# Fitting an antibody to a bacterial EndoU nuclease domain

A protein surface that mixes charged, polar and oily groups poses an awkward chemical problem. A binder has to cover the oily parts while giving the others something in return for the water they lose. The site here, on a bacterial EndoU nuclease domain-containing protein from Lachnospiraceae, set a glutamate and a lysine among tyrosines, leucines and small polar residues.

Target sequence: MLETSYGKSTLNSLKNTENFTDSAIEHIFEGQVNARGKAVGYHYKGIEGTSGNVIPGTESSVNNIGVYKAQVEVNGIPKTANGGFSTFYSKNLSPQQVVDAINEAYSNCELKLGTRNTYQGVANNGMKIDMFLDQSGKIISAFPEE

Starting antibody Fv: VH: EVQLVQSGAEVKKPGASVKVSCKASGYTFTIFNLYWVRQAPGQGLEWIGEIDPENGETNFNEKFKSRATLTVDTSTSTAYLELSSLRSEDTAVYYCARAGPDGYWGQGTLVTVSS VL: DIQMTQSPSSLSASVGDRVTITCKASQNIIRPVAWFQQKPGKAPKGLIRSANTLNSGVPSRFSGSGSGTDFTLTISSLQPEDFATYYCQQRYSNLKTFGQGTKVEIK

Structure prediction before any mutation:
Amino acid sequence: MLETSYGKSTLNSLKNTENFTDSAIEHIFEGQVNARGKAVGYHYKGIEGTSGNVIPGTESSVNNIGVYKAQVEVNGIPKTANGGFSTFYSKNLSPQQVVDAINEAYSNCELKLGTRNTYQGVANNGMKIDMFLDQSGKIISAFPEE
Amino acid sequence: EVQLVQSGAEVKKPGASVKVSCKASGYTFTIFNLYWVRQAPGQGLEWIGEIDPENGETNFNEKFKSRATLTVDTSTSTAYLELSSLRSEDTAVYYCARAGPDGYWGQGTLVTVSS
Amino acid sequence: DIQMTQSPSSLSASVGDRVTITCKASQNIIRPVAWFQQKPGKAPKGLIRSANTLNSGVPSRFSGSGSGTDFTLTISSLQPEDFATYYCQQRYSNLKTFGQGTKVEIK
């Protein structure tokens, strides 16, 4: 099966990112190593040359909208939060379609039941997206719910 | 077309319980939380609580937490509010409403509590 | 509990007027604010979500703005069918409180 792959420069041409913090795109599409040396983020597989990588053999089955989870590393550092897992947007979505879905969910988000600081919205295709927001209401991170 | 259709008006005595139903159609029932809201005569909107129909998780206004129960039946796409130990100040129109976009509401159910 | 205080409680305006209704939160709630319209004897209707996003089918004369503690609903050119009571709601916390309402009367 032929998988669509995108060059890293695709991230520089994404549109409709005004609701995202400056680092949110990198966090979602590439992952980051934070100031404490922890691997964080990485929720989309399909960009070439990212710092984030899926650890082979750890991918779950996909759900009915293509969401899955896998263990990840960023710059060779394994993620330790959530058992090392990130949830991933469907590989059938382009990076721009991921941004568009996040914006759709953002437009109807509210505090997620049972959390203190996680906001959840629903994209047009029914995908639930969990978000962390900064004090100005910009998206710090956004990842699909399995 | 999304619809939320509620059960009919109820007349109750103080101390009784009431159970109001809200049948959803036109969308996948488990995607969106459902809110329950009431409005006493001549008054504003008062949020009672919400339920996630996918897993049954609930959250309540503390005012109602000891007397209110929210449930769903996913096989019939129906949500329920049960309010016990009714008092005259519980007289109100009770609404179900869908979370998420577009702000869909049921038509309301009048509950009258009188001696 | 987060209180949502609407101003004014009521107003009268003429067809064609710009009407502004404000909603002030008792603490920073960032952005998850919705606005509703309720006509006498009817269920509320959703107008705005996330402070500034119009729901489907809502006329473009309605707009929302704000973040933090101060939020506004604006009707740019009031129409006779806009006679109603308007409510804001915060969805920032677990207790998703409404404002007390603003009654708009058309002269």

All structures and outcomes below were computed predictions rather than measurements, and real binding may differ. Antibody residues are labelled heavy or light and numbered sequentially along each chain; residues without a chain label belong to the target. Each round made swaps in the parent sequence, meaning the best design up to that point.

## Round 1: light R91K and Y92F

In CDR-L3, light Arg91 formed a salt bridge with the target's Glu110, while light Tyr92 lay against Tyr119. In the double mutant, predicted binding was enhanced, and both swaps were carried forward.

Light Lys91 and light Phe92 kept the packing and the backbone hydrogen bonds, to Leu111 and Tyr119 respectively. The salt bridge passed to light Lys96, and light Ser50 lost its bond to Tyr106's backbone. The rearranged charges may have suited Glu110 better, but neither swap was tested alone.

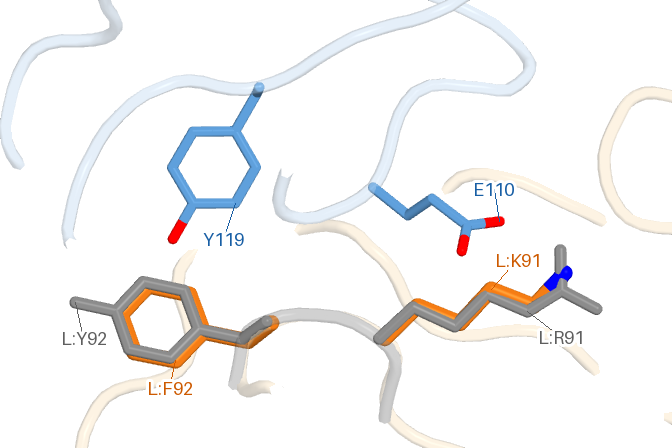
Light R91K and Y92F beside Glu110 and Tyr119, with old side chains gray, new ones orange and target residues blue. Here and below, any dashes link polar atoms that lie close in one sampled model; only those that persist from model to model count as bonds in the text.

## Round 2: heavy I31Q and G100D

Heavy Ile31 in CDR-H1 rested on Val122, and heavy Gly100 in CDR-H3 grazed Asn108 and Glu110. The variant showed a large loss in predicted affinity and was dropped.

It could not be placed reliably on the target, so its contacts were unknown. An aspartate near Glu110 might have been repelled, and glutamine might have been a poor partner for the oily valine.

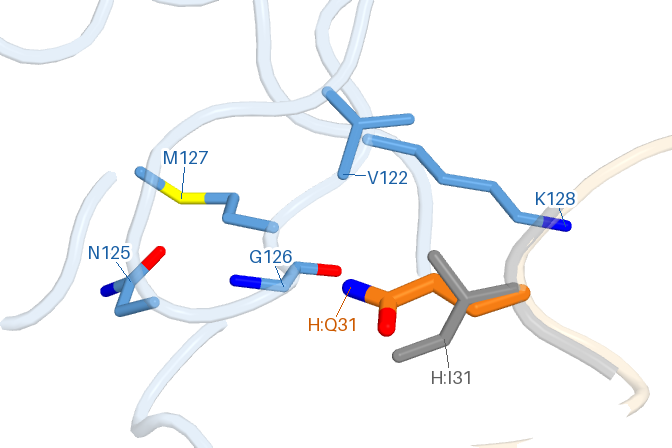
Heavy I31Q, overlaid on the parent's pose, near Val122, Gly126 and Lys128.

## Round 3: heavy E54Q and light R49W

Heavy Glu54 in CDR-H2 paired with Lys128. Light Arg49, a framework residue, hydrogen-bonded to the side chain and backbone of Ser107 and leaned on Asn108. Together, the swaps were predicted to make the binder far inferior to the parent sequence.

Heavy Gln54 held Lys128 by a hydrogen bond in place of the salt bridge, while light Trp49 only brushed Ser107. A rigid ring probably could not reproduce arginine's flexible polar reach, though the swaps' effects were not separated.

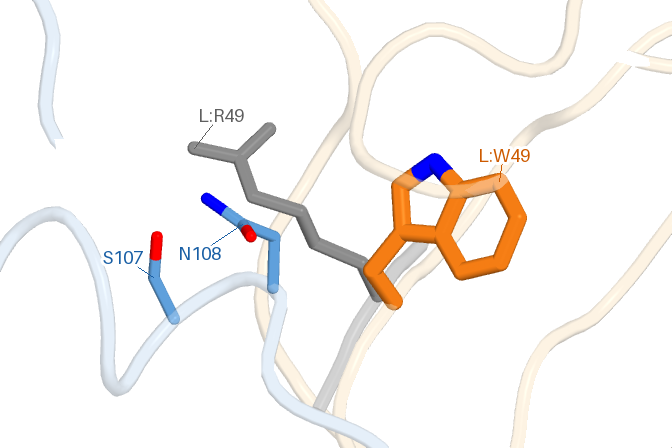
Light R49W next to Ser107 and Asn108.

## Round 4: heavy I31R and light R49V

These swaps replaced the isoleucine on Val122 and the arginine bonded to Ser107. Put simply, the resulting binder was expected to stick less tightly.

Heavy Arg31 reached Lys128 and the backbone of Gly126 but left Val122. Light Val49 touched Asn108, with no side-chain donor to offer Ser107. The new contacts apparently did not repay the lost ones.

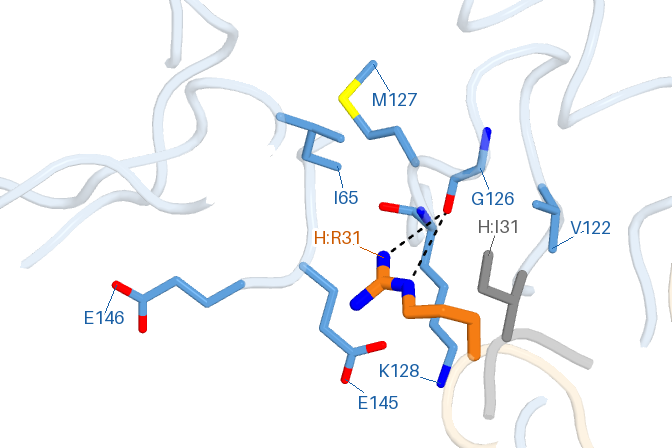
Heavy I31R among Val122, Gly126, Lys128 and their neighbours.

## Round 5: heavy T58Y

Heavy Thr58 in CDR-H2 made only glancing contact with Leu113. In the tyrosine mutant, predicted binding was roughly preserved, and the parent sequence stayed.

The ring engaged Leu113 no more than threonine had, suggesting that this position was too peripheral for the extra bulk to matter.

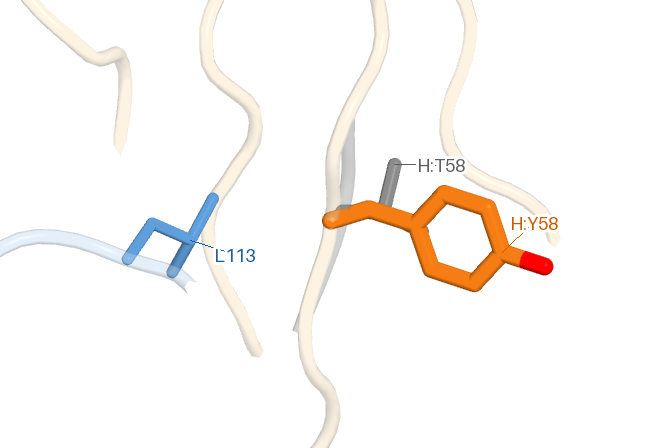
Heavy T58Y near Leu113.

## Round 6: heavy A99K and light I30V

Heavy Ala99 in CDR-H3 scarcely reached Glu110, and light Ile30 in CDR-L1 sat against Gln135. Against the target, this variant suffered a large loss in computed affinity.

Heavy Lys99 pressed on Glu110 without forming a salt bridge, and light Val30 shifted to Gly137. Polar contacts were even gained elsewhere, so the contacts did not explain the drop. Crowding another positive charge around Glu110 was one possible cause.

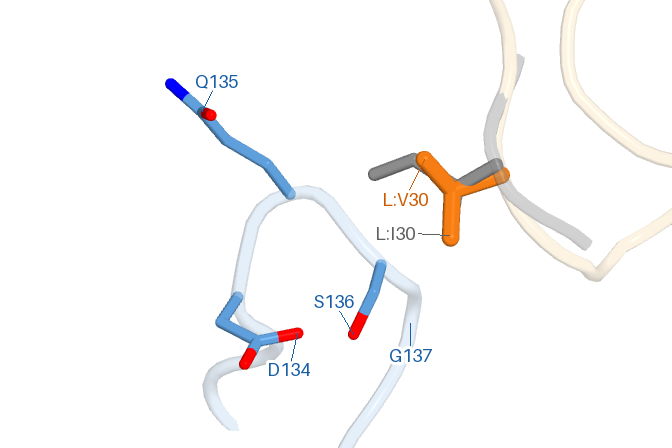
Light I30V alongside the stretch from Asp134 to Gly137.

## Round 7: heavy I31Y

This time the isoleucine resting on Val122 was swapped alone. In terms of predicted binding, tyrosine made the design inferior to the parent sequence.

Heavy Tyr31 settled against Ile65 and Gly126 instead. Like arginine earlier, it gave up Val122, which suggested that a compact hydrophobic side chain fitted this spot better than a long one.

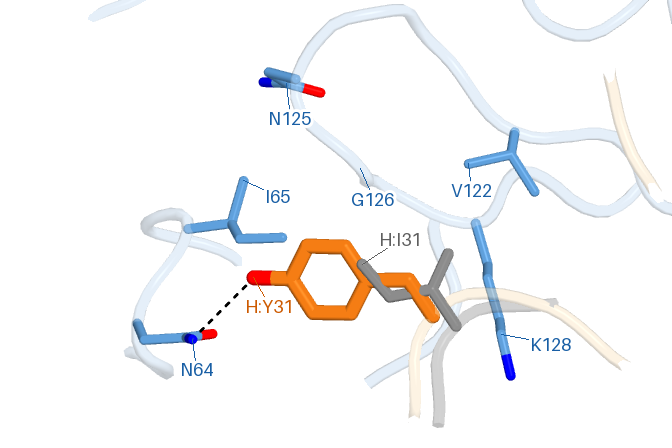
Heavy I31Y with Ile65, Val122 and Gly126.

## Round 8: heavy E50Q and light N94R

Heavy Glu50 in CDR-H2 touched Leu113 and sat close to the like-charged Glu110. Light Asn94 in CDR-L3 skimmed Leu111. With both swaps, the binder was expected to stick about as before, and neither was kept.

Heavy Gln50 retained Leu113 and removed the charge conflict, while light Arg94 still hardly met Leu111. Nearby lysines may already have been offsetting the repulsion.

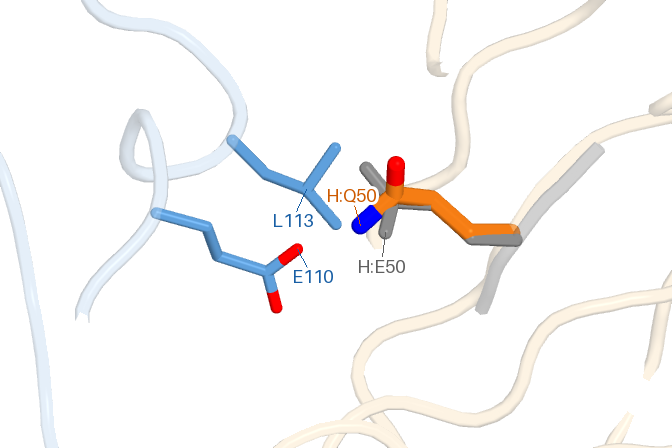
Heavy E50Q beside Glu110 and Leu113.

## Round 9: light R49H and S50Y

Both old residues addressed Ser107 on the target's helix, light Arg49 with hydrogen bonds and light Ser50, in CDR-L2, by packing. The mutant's modelled binding was diminished.

Light Tyr50 spread over Tyr106, Ser107 and Cys109, but light His49 kept only Asn108, and light Arg31 lost its contact with Tyr106. As in the earlier replacements of light Arg49, the missing bonds to Ser107 were a plausible cost.

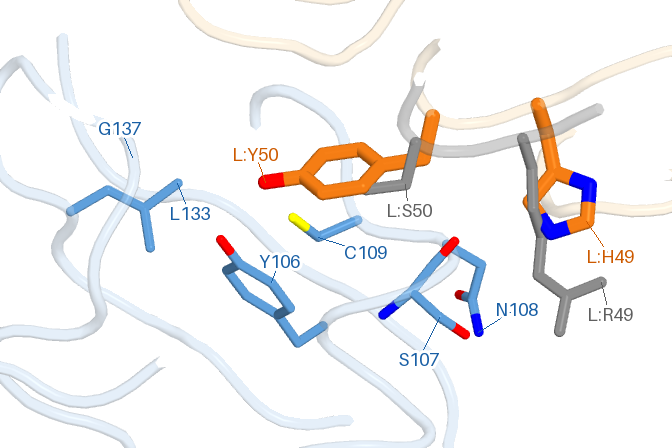
Light S50Y and R49H facing Tyr106, Ser107, Asn108 and Cys109.

## Round 10: heavy Y35L

Heavy Tyr35 in CDR-H1 both lay against Glu110 and hydrogen-bonded to it. The leucine variant registered a loss in predicted affinity.

Heavy Leu35 found no lasting contact with the target, and heavy Asn59 came off Leu113, although heavy Asp52 gained a salt bridge to Lys128. Leucine presumably lacked the length and the hydroxyl needed to serve Glu110's carboxylate.

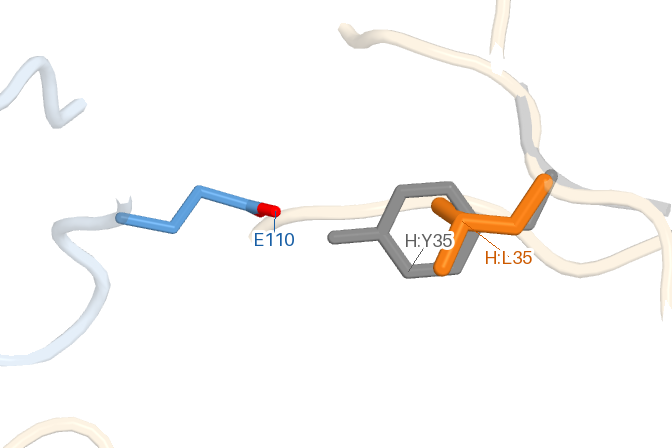
Heavy Y35L and Glu110.

## Round 11: heavy Y35R and P101Q

The tyrosine bonded to Glu110 was swapped again, along with heavy Pro101, which rested on Asn108 from CDR-H3. The pair left the binder inferior to the parent sequence in predicted binding.

Heavy Arg35 formed a salt bridge with Glu110. Heavy Gln101 kept Asn108 and added hydrogen bonds to Asn124 and the backbone of Val122. These contacts did not account for the decline, though burying more charge or losing proline's rigidity might have.

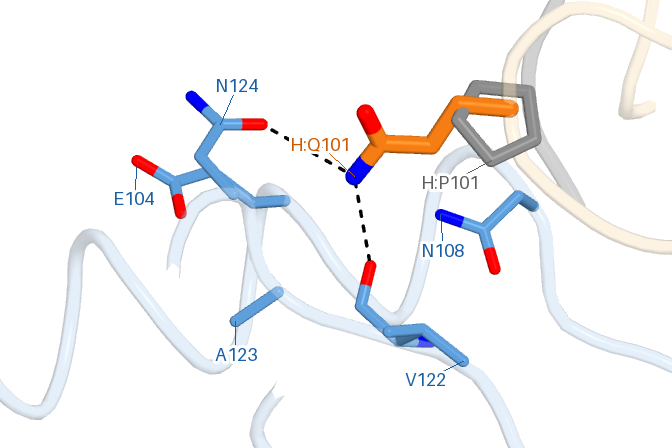
Heavy P101Q near Asn108, Val122 and Asn124.

## Round 12: heavy G100S and light R49F

Heavy Gly100 lay at the fringe of Asn108 and Glu110, while light Arg49 held Ser107. In short, these swaps were predicted to make the binder stick far less tightly.

No dependable bound arrangement emerged. Phenylalanine could not supply arginine's hydrogen bonds. Both variants that replaced heavy Gly100 also lacked a clear pose, hinting that the loop needed glycine's small size or flexibility, though each carried a second swap.

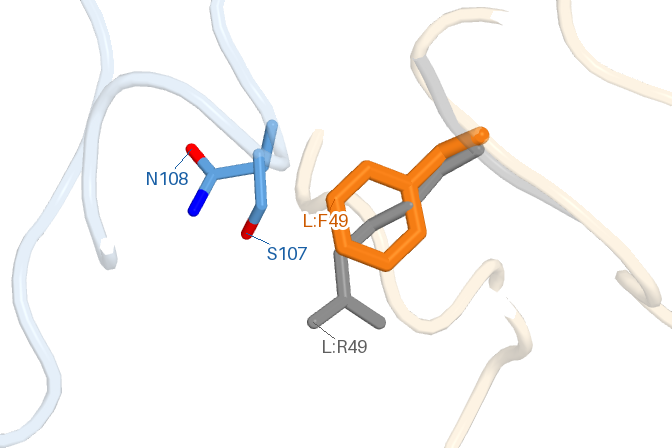
Light R49F, superimposed on the parent's pose, by Ser107 and Asn108.

## Round 13: light I30L

Light Ile30, which touched Gln135, was exchanged for its isomer leucine. The mutant's predicted binding was enhanced, and it became the parent sequence.

Light Leu30 kept Gln135 and also reached Leu133 and Gly137. Around it, light Asn28 bonded to Gln135's backbone, light Pro32 met Tyr119, and light Lys91 gained a salt bridge to Glu110. Moving the side chain's branch outward by one carbon probably let CDR-L1 seat more snugly.

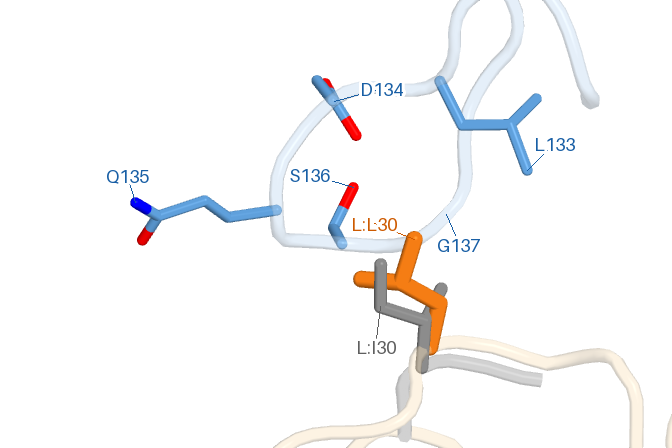
Light I30L with Leu133, Gln135 and Gly137.

## Round 14: light P32W and S50R

Light Pro32 in CDR-L1 lay on Tyr119, while light Ser50 touched Ser107 and bonded to Tyr106's backbone. The variant showed essentially no change in computed affinity and was set aside.

Light Trp32 covered Cys109, Tyr119, Leu133 and Gly137, and light Arg50 hydrogen-bonded to Tyr106. However, light Leu30 lost Leu133 and light Asn28 lost its bond to Gln135. The bulkier residues may have gained ground at their neighbours' expense.

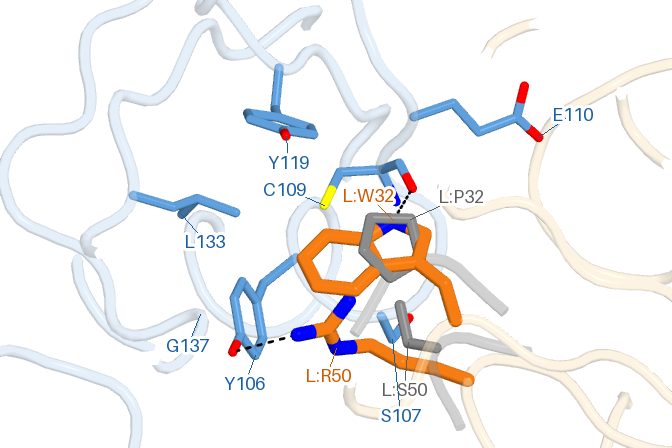
Light P32W and S50R among Tyr106, Cys109, Tyr119 and Leu133.

## Round 15: light R31F and P32I

In CDR-L1, light Arg31 leaned on and hydrogen-bonded to Tyr106, while light Pro32 contacted Tyr119. In predicted binding, the swaps made the design far superior to the parent sequence, and both were kept.

Light Phe31 nestled against Tyr106, Cys109, Leu133 and Gly137, and light Ile32 spanned Cys109 and Tyr119. Light Leu30 held its contacts, though light Thr53 left Ser107. Fuller burial of this largely hydrophobic patch was the likely reason, with the credit belonging to the pair.

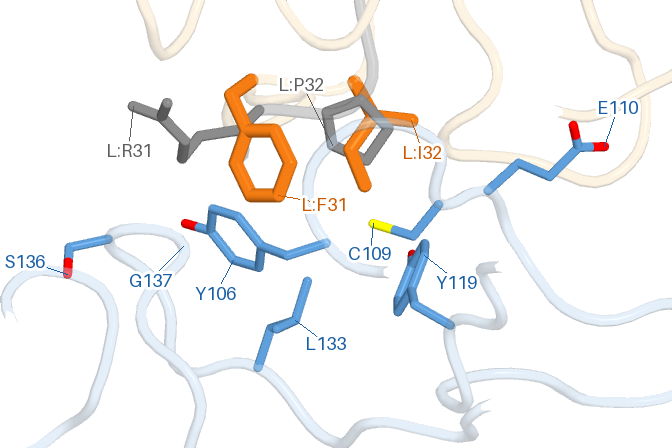
Light R31F and P32I with Tyr106, Cys109, Tyr119 and Leu133.

## Round 16: heavy E54S

Heavy Glu54, the salt-bridge partner of Lys128, was shortened to serine. Put simply, the binder was expected to stick much as before, so the parent sequence stood.

Heavy Ser54 hardly reached Lys128. The bridge seemed to be worth little, as often happens where water competes for the charges. That pointed toward light R49W as the likelier source of the loss in round 3.

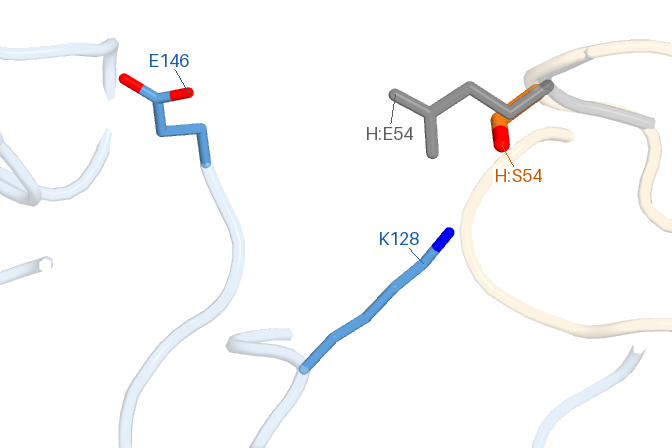
Heavy E54S near Lys128 and Glu146.

## Round 17: heavy Y35W and P101D

Heavy Tyr35 still bonded to Glu110, and heavy Pro101 still rested on Asn108. In the double mutant, predicted binding was diminished.

Heavy Trp35 only grazed Glu110, and heavy Asp101 had no consistent partner. The backbone of heavy Gly100 gained a hydrogen bond to Glu110, but light Arg49 lost its bond to Ser107's side chain. The result fitted a preference for tyrosine's well-placed hydroxyl, although the proline swap could also have contributed.

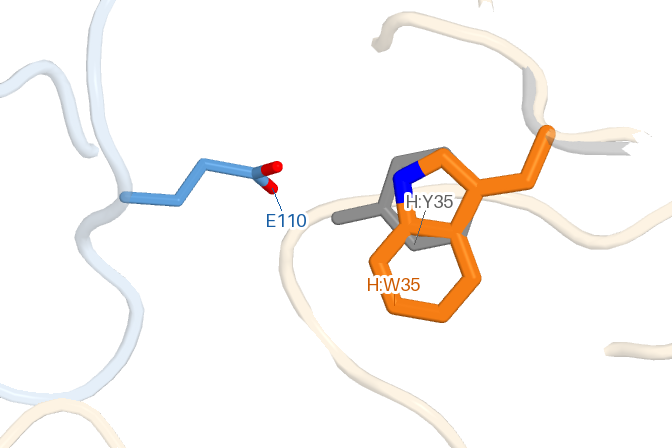
Heavy Y35W beside Glu110.

## The final design

The best design came from round 15 and carried light I30L, R31F, P32I, R91K and Y92F, with the heavy chain unchanged. Its predicted binding was far better than the starting antibody's, and its interface was modelled with confidence.

Final sequence: VH: EVQLVQSGAEVKKPGASVKVSCKASGYTFTIFNLYWVRQAPGQGLEWIGEIDPENGETNFNEKFKSRATLTVDTSTSTAYLELSSLRSEDTAVYYCARAGPDGYWGQGTLVTVSS VL: DIQMTQSPSSLSASVGDRVTITCKASQNILFIVAWFQQKPGKAPKGLIRSANTLNSGVPSRFSGSGSGTDFTLTISSLQPEDFATYYCQQKFSNLKTFGQGTKVEIK

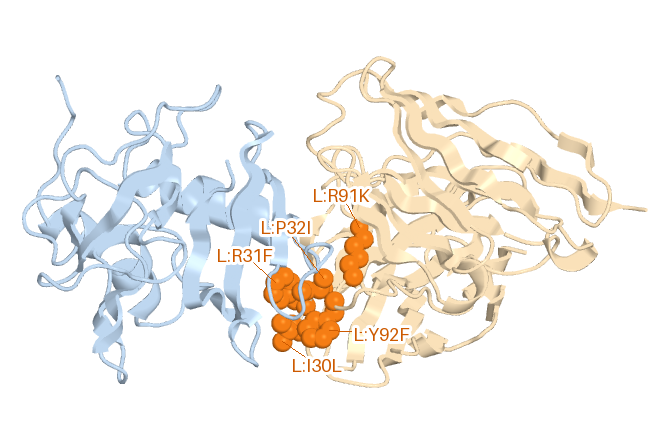
The whole final complex, with the target pale blue, the binder pale orange and side chains that differ from the start as orange spheres.

## What this target wants from a binder

The predictions favored hydrophobic side chains in CDR-L1. Leucine, phenylalanine and isoleucine at light positions 30, 31 and 32 together covered the patch formed by Tyr106, Cys109, Tyr119, Leu133 and Gly137.

Around that patch, they favored specific polar partners: arginine at light 49 for Ser107, and tyrosine at heavy 35 with lysines at light 91 and 96 for Glu110. Light 92 supplied an aromatic ring for Tyr119, and a compact isoleucine at heavy 31 suited Val122. The swaps tried at heavy 50, 54 and 58 and light 94 made little difference.

The predictions argued against replacing heavy Tyr35 or heavy Ile31. On evidence from paired swaps only, they also discouraged giving up light Arg49 or putting larger polar or charged residues at heavy 99 to 101. Extra hydrogen bonds and salt bridges were no guarantee of improvement, and added packing was favored when it left the neighbouring contacts largely intact.